The target is a TumE family toxin-antitoxin protein from Thermodesulfobacteriales.

Target sequence: MFYKLVKQFESIIKEYKIKDYVKFGTAQKLIAEIKFIDDSVLYIKEYIFTDGRRKYAFHWQNKKGQMIIRWDNSPHHSYLKTFPHHKHLGGEIQESKEIYLPEIFNFIYKRISNLKNGAET

Starting nanobody, numbered sequentially along the chain: QVQLVESGGGLVQAGGSLRLSCAASRRLSDILAMAWFRQAPGKEREFVAKIFLVVGITTYGDSVKGRFTISRDNAEYLVYLQMDSLKPEDTAVYYCAARLPGSTSGDGDYFDYWGQGTQVTVSS

Computed backbone of the complex, before any changes:
Amino acid sequence: MFYKLVKQFESIIKEYKIKDYVKFGTAQKLIAEIKFIDDSVLYIKEYIFTDGRRKYAFHWQNKKGQMIIRWDNSPHHSYLKTFPHHKHLGGEIQESKEIYLPEIFNFIYKRISNLKNGAET
Amino acid sequence: QVQLVESGGGLVQAGGSLRLSCAASRRLSDILAMAWFRQAPGKEREFVAKIFLVVGITTYGDSVKGRFTISRDNAEYLVYLQMDSLKPEDTAVYYCAARLPGSTSGDGDYFDYWGQGTQVTVSS
């Protein structure tokens, strides 16, 4: 699954590390890092429990280590319509419904491709 | 641009099964995700199931988990919703939806294209 996703988006990936991966029946844990061709990094934590609940944090930062955007579902923002799911953007907490790694990779792909196309124009 | 056409709806007795099909005008490998939603009269549209078409991840709404299965055709143009153990409360119009790669949305519930729907009626 993670390997298929890396293959799907390989054109923007420079390297990756799987720091931890455990699968037991329907439960799994994934901790990974992806370095993209613009030297930005995505930090991945995703837990799937036996009852199908997910806990996740996807943190994308630029080559200087500054956060670009983070999606997570920690239950600290009960005032949001999308609680517990949310994103951190520009130092603000914003609504985000539950999100999955293919959507994260697609978002990053678009951002990197726009920068590359703009530079070549 | 994707055109989506649902089929397979109809009338079925409670406890029965139906399989819905969604035909896409584009190869499934060119689509990020496809989903089924449903809407009963007087109710809001409800998420039913989603499949990420390259990686094969599937997710389900709580009300259908364990009874419904989303899958894809090997021929690269059809997504199915197998509905088992049907209940009268499953009566609704079922919609197919698709999300293309390169969508500008960072939201998990965004879909670019929608079908016109197919009626499913479950009698007691």
């Amino acid at each position: 699954m993670f390997y298929k996703l890396v293959k799907q988006f390989e054109s923007i990936i420079k390297e990756y590390k799987i720091k931890d991966y455990v699968k037991f029946g329907t439960a799994q844990k994934l901790i990974a890092e992806i370095k993209f061709i613009d030297d930005s990094v995505l930090y991945i934590k995703e837990y799937i429990f036996t009852d199908g609940r997910r806990k996740y944090a996807f943190h994308w930062q630029n080559k200087k280590g500054q956060m670009i955007i983070r999606w997570d579902n920690s239950p600290h923002h009960s005032y949001l319509k999308t609680f517990p799911h949310h994103k951190h953007l520009g130092g603000e907490i914003q609504e985000s419904k539950e999100i999955y790694l293919p959507e994260i990779f697609n978002f990053i792909y678009k951002r990197i491709s726009n920068l590359k196309n703009g530079a070549e124009t | 641009q994707v055109q989506l056409v649902e089929s397979g709806g109809g009338l079925v007795q409670a406890g029965g099964s139906l399989r819905l099909s969604c035909a896409a005008s584009r190869r499934l490998s060119d689509i990020l995700a496809m989903a089924w939603f449903r809407q009963a009269p007087g109710k809001e549209r409800e998420f039913v199931a989603k499949i990420f078409l390259v990686v094969g991840i599937t997710t389900y709404g709580d009300s259908v988990k364990g009874r419904f299965t989303i899958s894809r055709d090997n021929a690269e143009y059809l997504v199915y919703l197998q509905m088992d153990s049907l209940k009268p409360e499953d009566t609704a119009v079922y919609y197919c939806a698709a999300r293309l790669p390169g969508s500008t949305s960072g939201d998990g519930d965004y879909f670019d294209y929608w079908g016109q729907g197919t009626q499913v009626t479950v009698s007691s």

All structures and binding outcomes here are computed predictions, not measurements.

## Trial 1: D109Y

Does D109Y in the binder's CDR3 improve binding? No, it makes predicted binding worse. In the starting design, the first incumbent, D109 packs against target K97 and forms a salt bridge with it. The variant has no reliable modeled pose, but tyrosine lacks the negative charge, which may explain the loss.

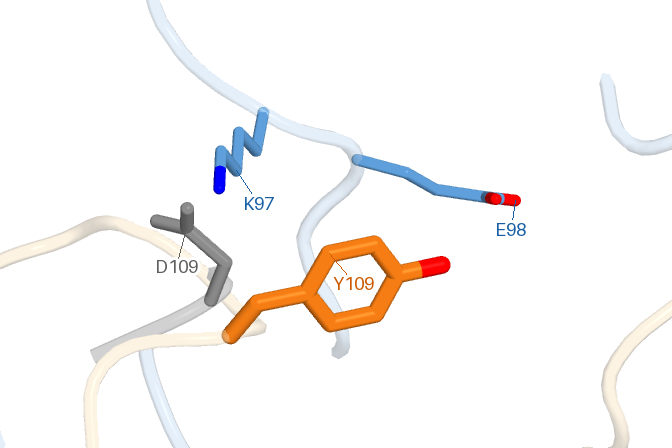
D109Y near target K97 and E98, with the old side chain gray, the new one orange and target residues blue. Only one of the repeated predictions is pictured each time, with dashes for its possible hydrogen bonds; the text counts only contacts that most of the models share.

## Trial 2: D109S

Does D109S weaken or strengthen binding? It sharply weakens predicted binding. Serine also gives up the charge that pairs with target K97, and may offer less packing than tyrosine, though its placement is uncertain.

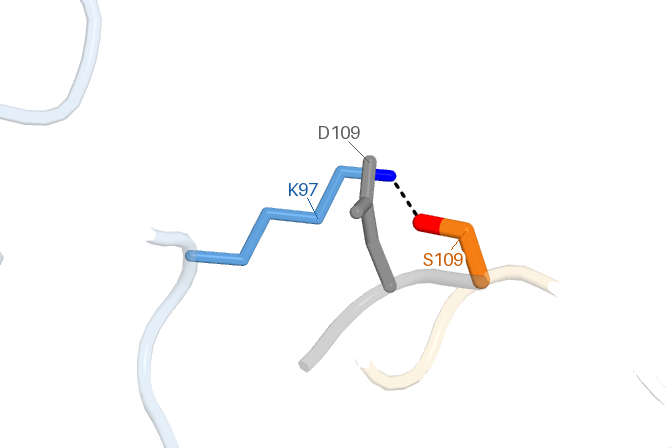
D109S beside target K97.

## Trial 3: L32R

How would you describe the impact of L32R in CDR1? Strongly negative, the prediction says. L32 rests against target P102, E103 and N106. Arginine might be expected to pair with that glutamate, but no dependable pose emerges. A long, charged side chain probably cannot replace leucine's compact packing.

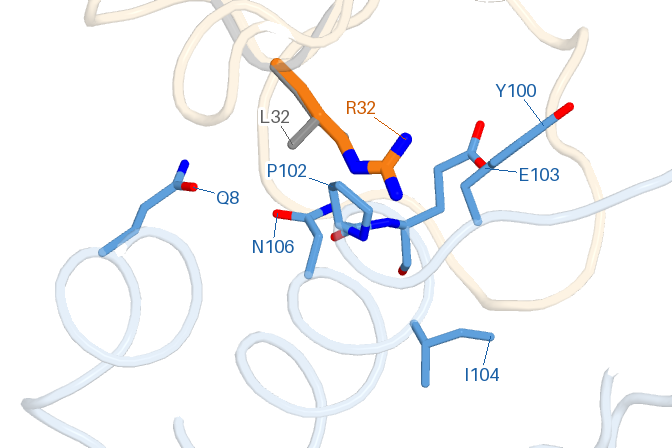
L32R overlaid on the incumbent's pose, near target P102, E103 and N106.

## Trial 4: V54G, S103K, G106S

Do V54G in CDR2 and S103K and G106S in CDR3 improve binding? No, predicted binding is far worse. In the incumbent, V54 packs against target Q8, S103 grazes target N106 and K110, and the G106 backbone hydrogen-bonds to target W71. Lost valine packing or a new positive charge near target K110 could be responsible, but the effects cannot be separated.

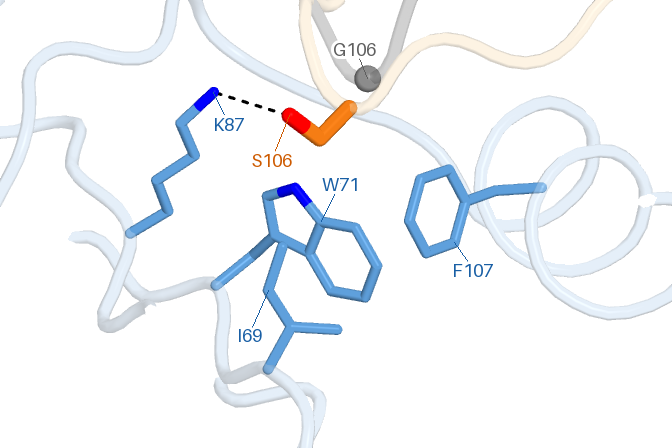
G106S with target I69, W71, K87 and F107.

## Trial 5: V55I, G102L, G108R

Do V55I in CDR2 and G102L and G108R in CDR3 weaken or strengthen binding? They greatly weaken it in the model. V55 lies against target K4 and L5, the G102 backbone hydrogen-bonds to target N106, and G108 skims a patch that includes target K97 and E103. Replacing two glycines with large residues may crowd the interface or distort the loop.

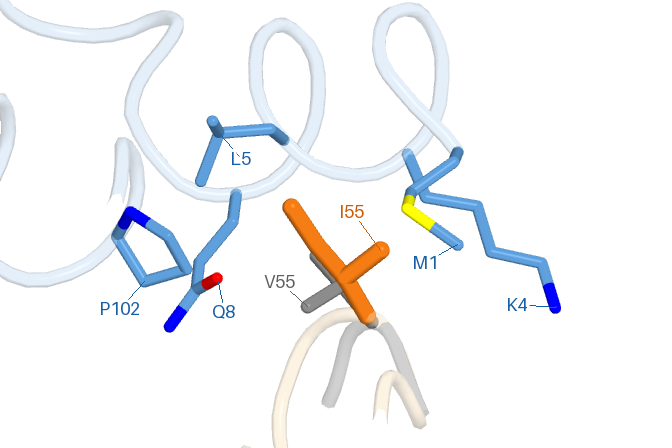
V55I overlaid on the incumbent's pose, near target M1, K4 and L5.

## Trial 6: F52A, L100D, T104R

What is the impact of F52A in CDR2 with L100D and T104R in CDR3? Very negative, by prediction. F52 covers target Y100, P102 and E103, a surface that alanine is probably too small to span. The other mutations put charges where L100 brushes target N106 and T104 packs against target K110, which could repel arginine. Any of the three may contribute.

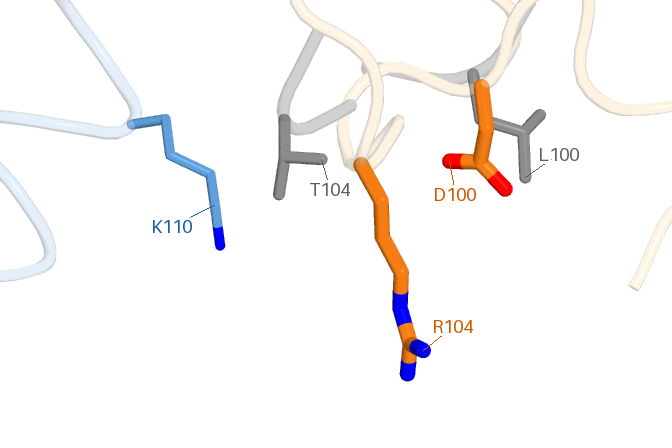
T104R and L100D overlaid on the incumbent's pose, with target K110.

## Trial 7: F52I, V54N, G102L

Do F52I, V54N and G102L improve binding? No, computed binding is much worse. They remove the aromatic ring beside target Y100 and P102, make the residue facing target Q8 polar, and add bulk where the backbone bonds to target N106. Each is a plausible cost, and the variant's pose is too uncertain to choose among them.

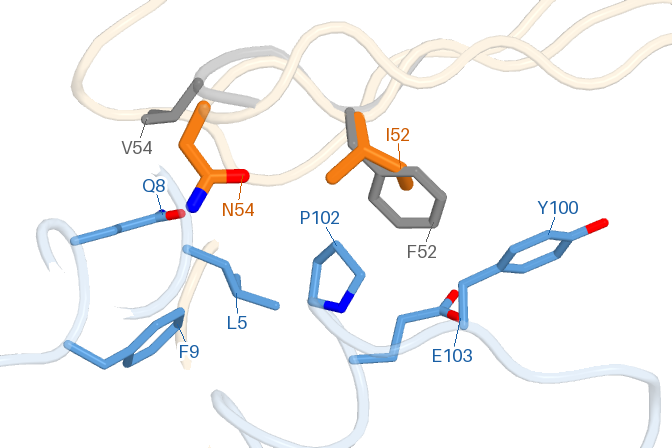
F52I and V54N overlaid on the incumbent's pose, near target Q8, Y100 and P102.

## Trial 8: L32P

Does L32P weaken or strengthen binding? It is predicted to weaken it severely. Proline is nonpolar, but it is shorter than leucine and constrains the backbone. Together with L32R, this suggests that leucine's shape matters against target P102, E103 and N106.

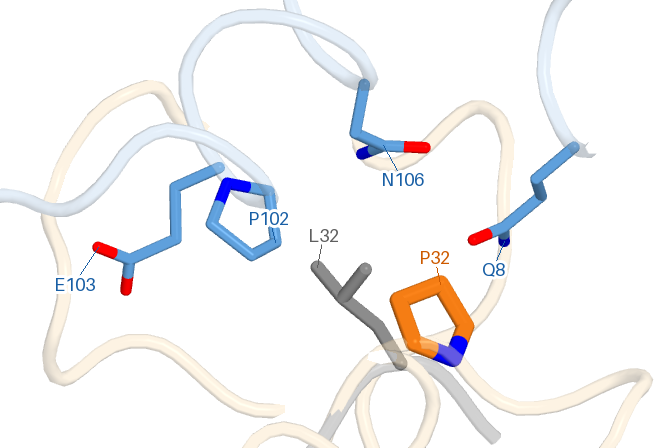
L32P with target Q8, P102, E103 and N106.

## Trial 9: I57L, T104G, S105L

How would you describe the impact of I57L in CDR2 with T104G and S105L in CDR3? Positive, according to the prediction, and this variant becomes the incumbent. I57 packs against target M1 and P102, whereas L57 meets target M1 and Y100. G104 trades threonine's packing against target K110 for a backbone hydrogen bond to it, perhaps helped by glycine's flexibility. Binder position 105 stays peripheral, its light touch shifting from target F107 to K110.

Elsewhere, binder R99 loses its salt bridge to target E103, and binder G106 its hydrogen bond to target W71. The combination gains despite these losses, and no single mutation can take the credit.

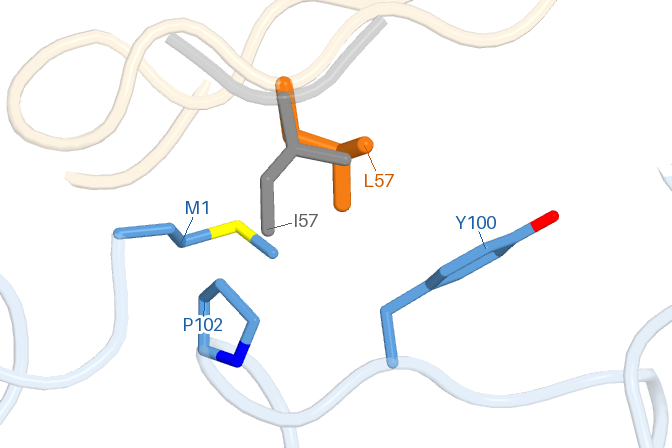
I57L with target M1, Y100 and P102.

## Trial 10: L32I, V54P, T59D

Do L32I in CDR1 and V54P and T59D in CDR2 improve binding? No, predicted binding falls far below the new incumbent's. There, L32 contacts target N106, V54 meets target Q8, and T59 leans on target Y100. Altered branching, a constrained backbone or a charge against the aromatic ring could each disturb that packing.

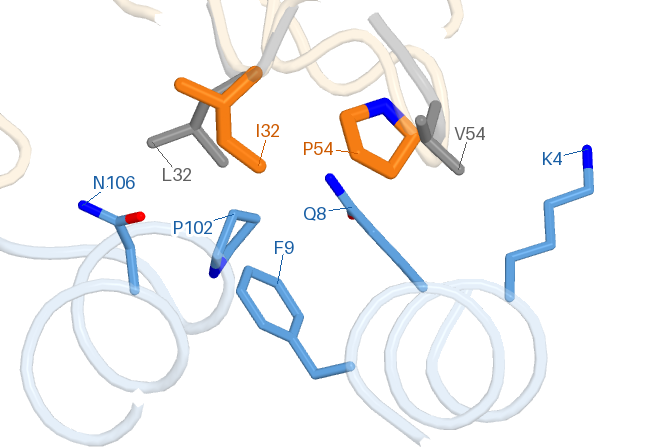
L32I and V54P overlaid on the incumbent's pose, near target Q8 and N106.

## Trial 11: L57F, G106S, G108K

Do L57F, G106S and G108K weaken or strengthen binding? They weaken modeled binding greatly. L57 fits against target M1 and Y100, where phenylalanine may be too large. Binder G106 and G108 only graze target F107 and E103, respectively, so any cost there may come from loop shape. The variant cannot be placed reliably enough to tell.

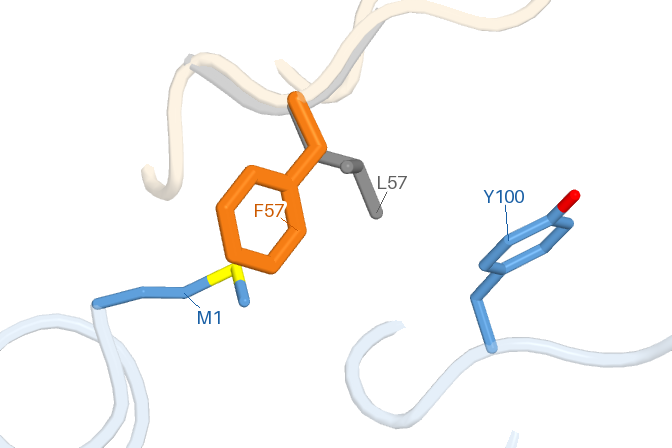
L57F overlaid on the incumbent's pose, beside target M1 and Y100.

## Trial 12: V55W, P101H, D107Y

What is the impact of V55W in CDR2 with P101H and D107Y in CDR3? Heavily negative, in the prediction. D107 forms a salt bridge with target K87, hydrogen-bonds to target W71, and packs against that tryptophan and target I99 and F107. Tyrosine cannot keep the charge pair. Tryptophan may also overfill the site of V55 against target M1, K4 and L5, while P101 has only a faint contact with target N106 to lose. The individual costs are unknown.

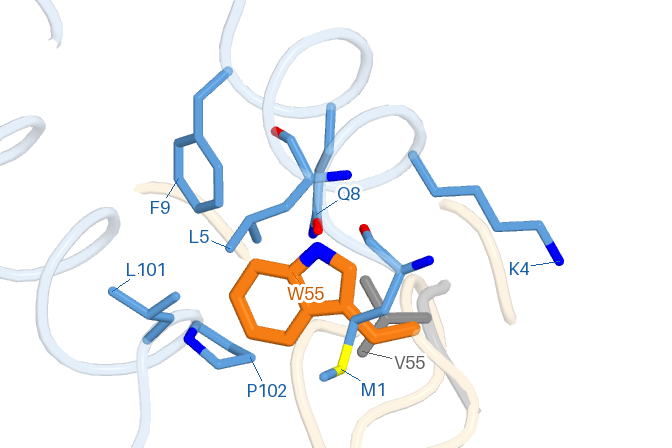
V55W overlaid on the incumbent's pose, near target M1, K4 and L5.

## Trial 13: L53P, V54A, P101F

Do L53P and V54A in CDR2 and P101F in CDR3 improve binding? Yes, predicted binding improves, and all three pass into the incumbent. Where P101 hardly reaches target N106, F101 packs against target Q8 and F9, and binder L32 regains contact with target P102. Binder position 53 makes no lasting contact before or after, and A54 only brushes target K4 and Q8, giving up valine's packing. The new aromatic contact is a plausible source of the gain, though P53 could help by shaping its loop.

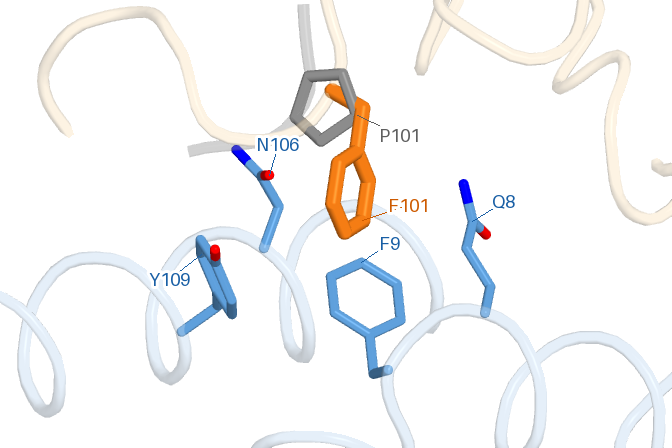
P101F with target Q8, F9, N106 and Y109.

## Trial 14: A54V

Does A54V weaken or strengthen binding? It strengthens predicted binding and is carried forward. Valine's extra methyl groups restore the packing against target Q8 that alanine scarcely makes. This single change suggests that the previous trial gains in spite of V54A.

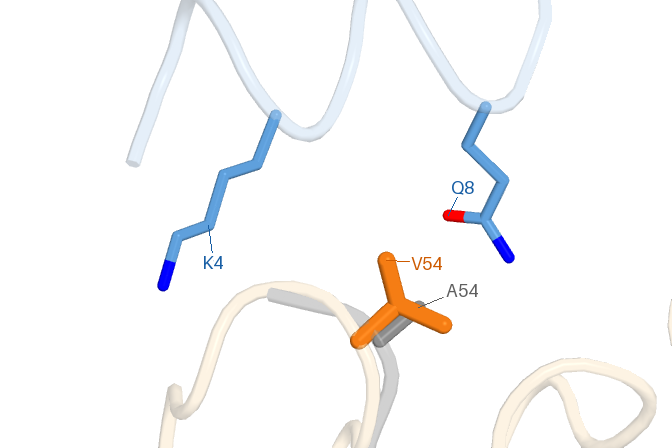
A54V beside target K4 and Q8.

## Trial 15: L32Q, T59W, F101D

How would you describe the impact of L32Q, T59W and F101D, one in each CDR? Strongly negative, as modeled. In the incumbent, L32 packs against target P102 and N106, T59 against target Y100, and F101 against target Q8, F9 and Y109. Glutamine and aspartate probably sacrifice nonpolar packing, and tryptophan may crowd the threonine's site.

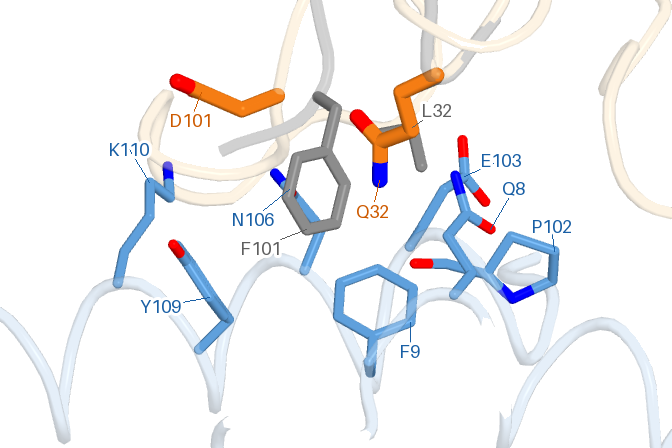
L32Q and F101D overlaid on the incumbent's pose, near target F9, P102, N106 and Y109.

## What the target wants

The best design comes from trial 14 and carries L53P, I57L, P101F, T104G and S105L. It is predicted to bind far better than the start, with moderate confidence in the modeled interface.

Final sequence: QVQLVESGGGLVQAGGSLRLSCAASRRLSDILAMAWFRQAPGKEREFVAKIFPVVGLTTYGDSVKGRFTISRDNAEYLVYLQMDSLKPEDTAVYYCAARLFGSGLGDGDYFDYWGQGTQVTVSS

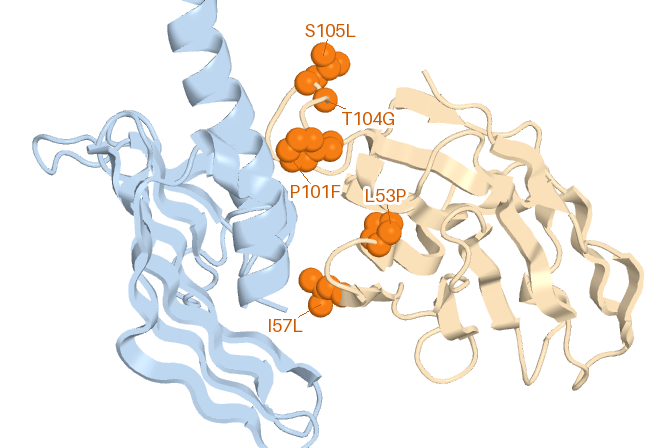
The final complex, with the target pale blue, the binder pale orange and side chains that differ from the start as orange spheres.

The predictions favor medium-sized nonpolar binder side chains: L32 against target P102 and N106, V54 against target Q8, V55 against target M1, K4 and L5, and L57 against target M1 and Y100. Aromatic rings extend this packing, with F52 on target Y100, P102 and E103, and F101 on target Q8, F9 and Y109. Binder T59 adds a small contact with target Y100. Of these positions, only 32 and 54 are tested alone.

Among polar contacts, the favored design pairs binder K50 with target E103, and binder D107 with target K87 and W71. The backbone of binder residues 102 to 104 hydrogen-bonds to target N106 and K110. Aspartate is preferred at binder position 109 in the starting design, although in the final model it lacks the bridge to target K97 and sits near the like-charged target E103.

The predictions argue against arginine or proline at binder position 32 and alanine at 54. Less certainly, since these changes come in groups, they also disfavor removing the interface's aromatic rings, replacing D107, putting large rings at 55, 57 or 59, and adding side chains to the CDR3 glycines at 102, 106 and 108.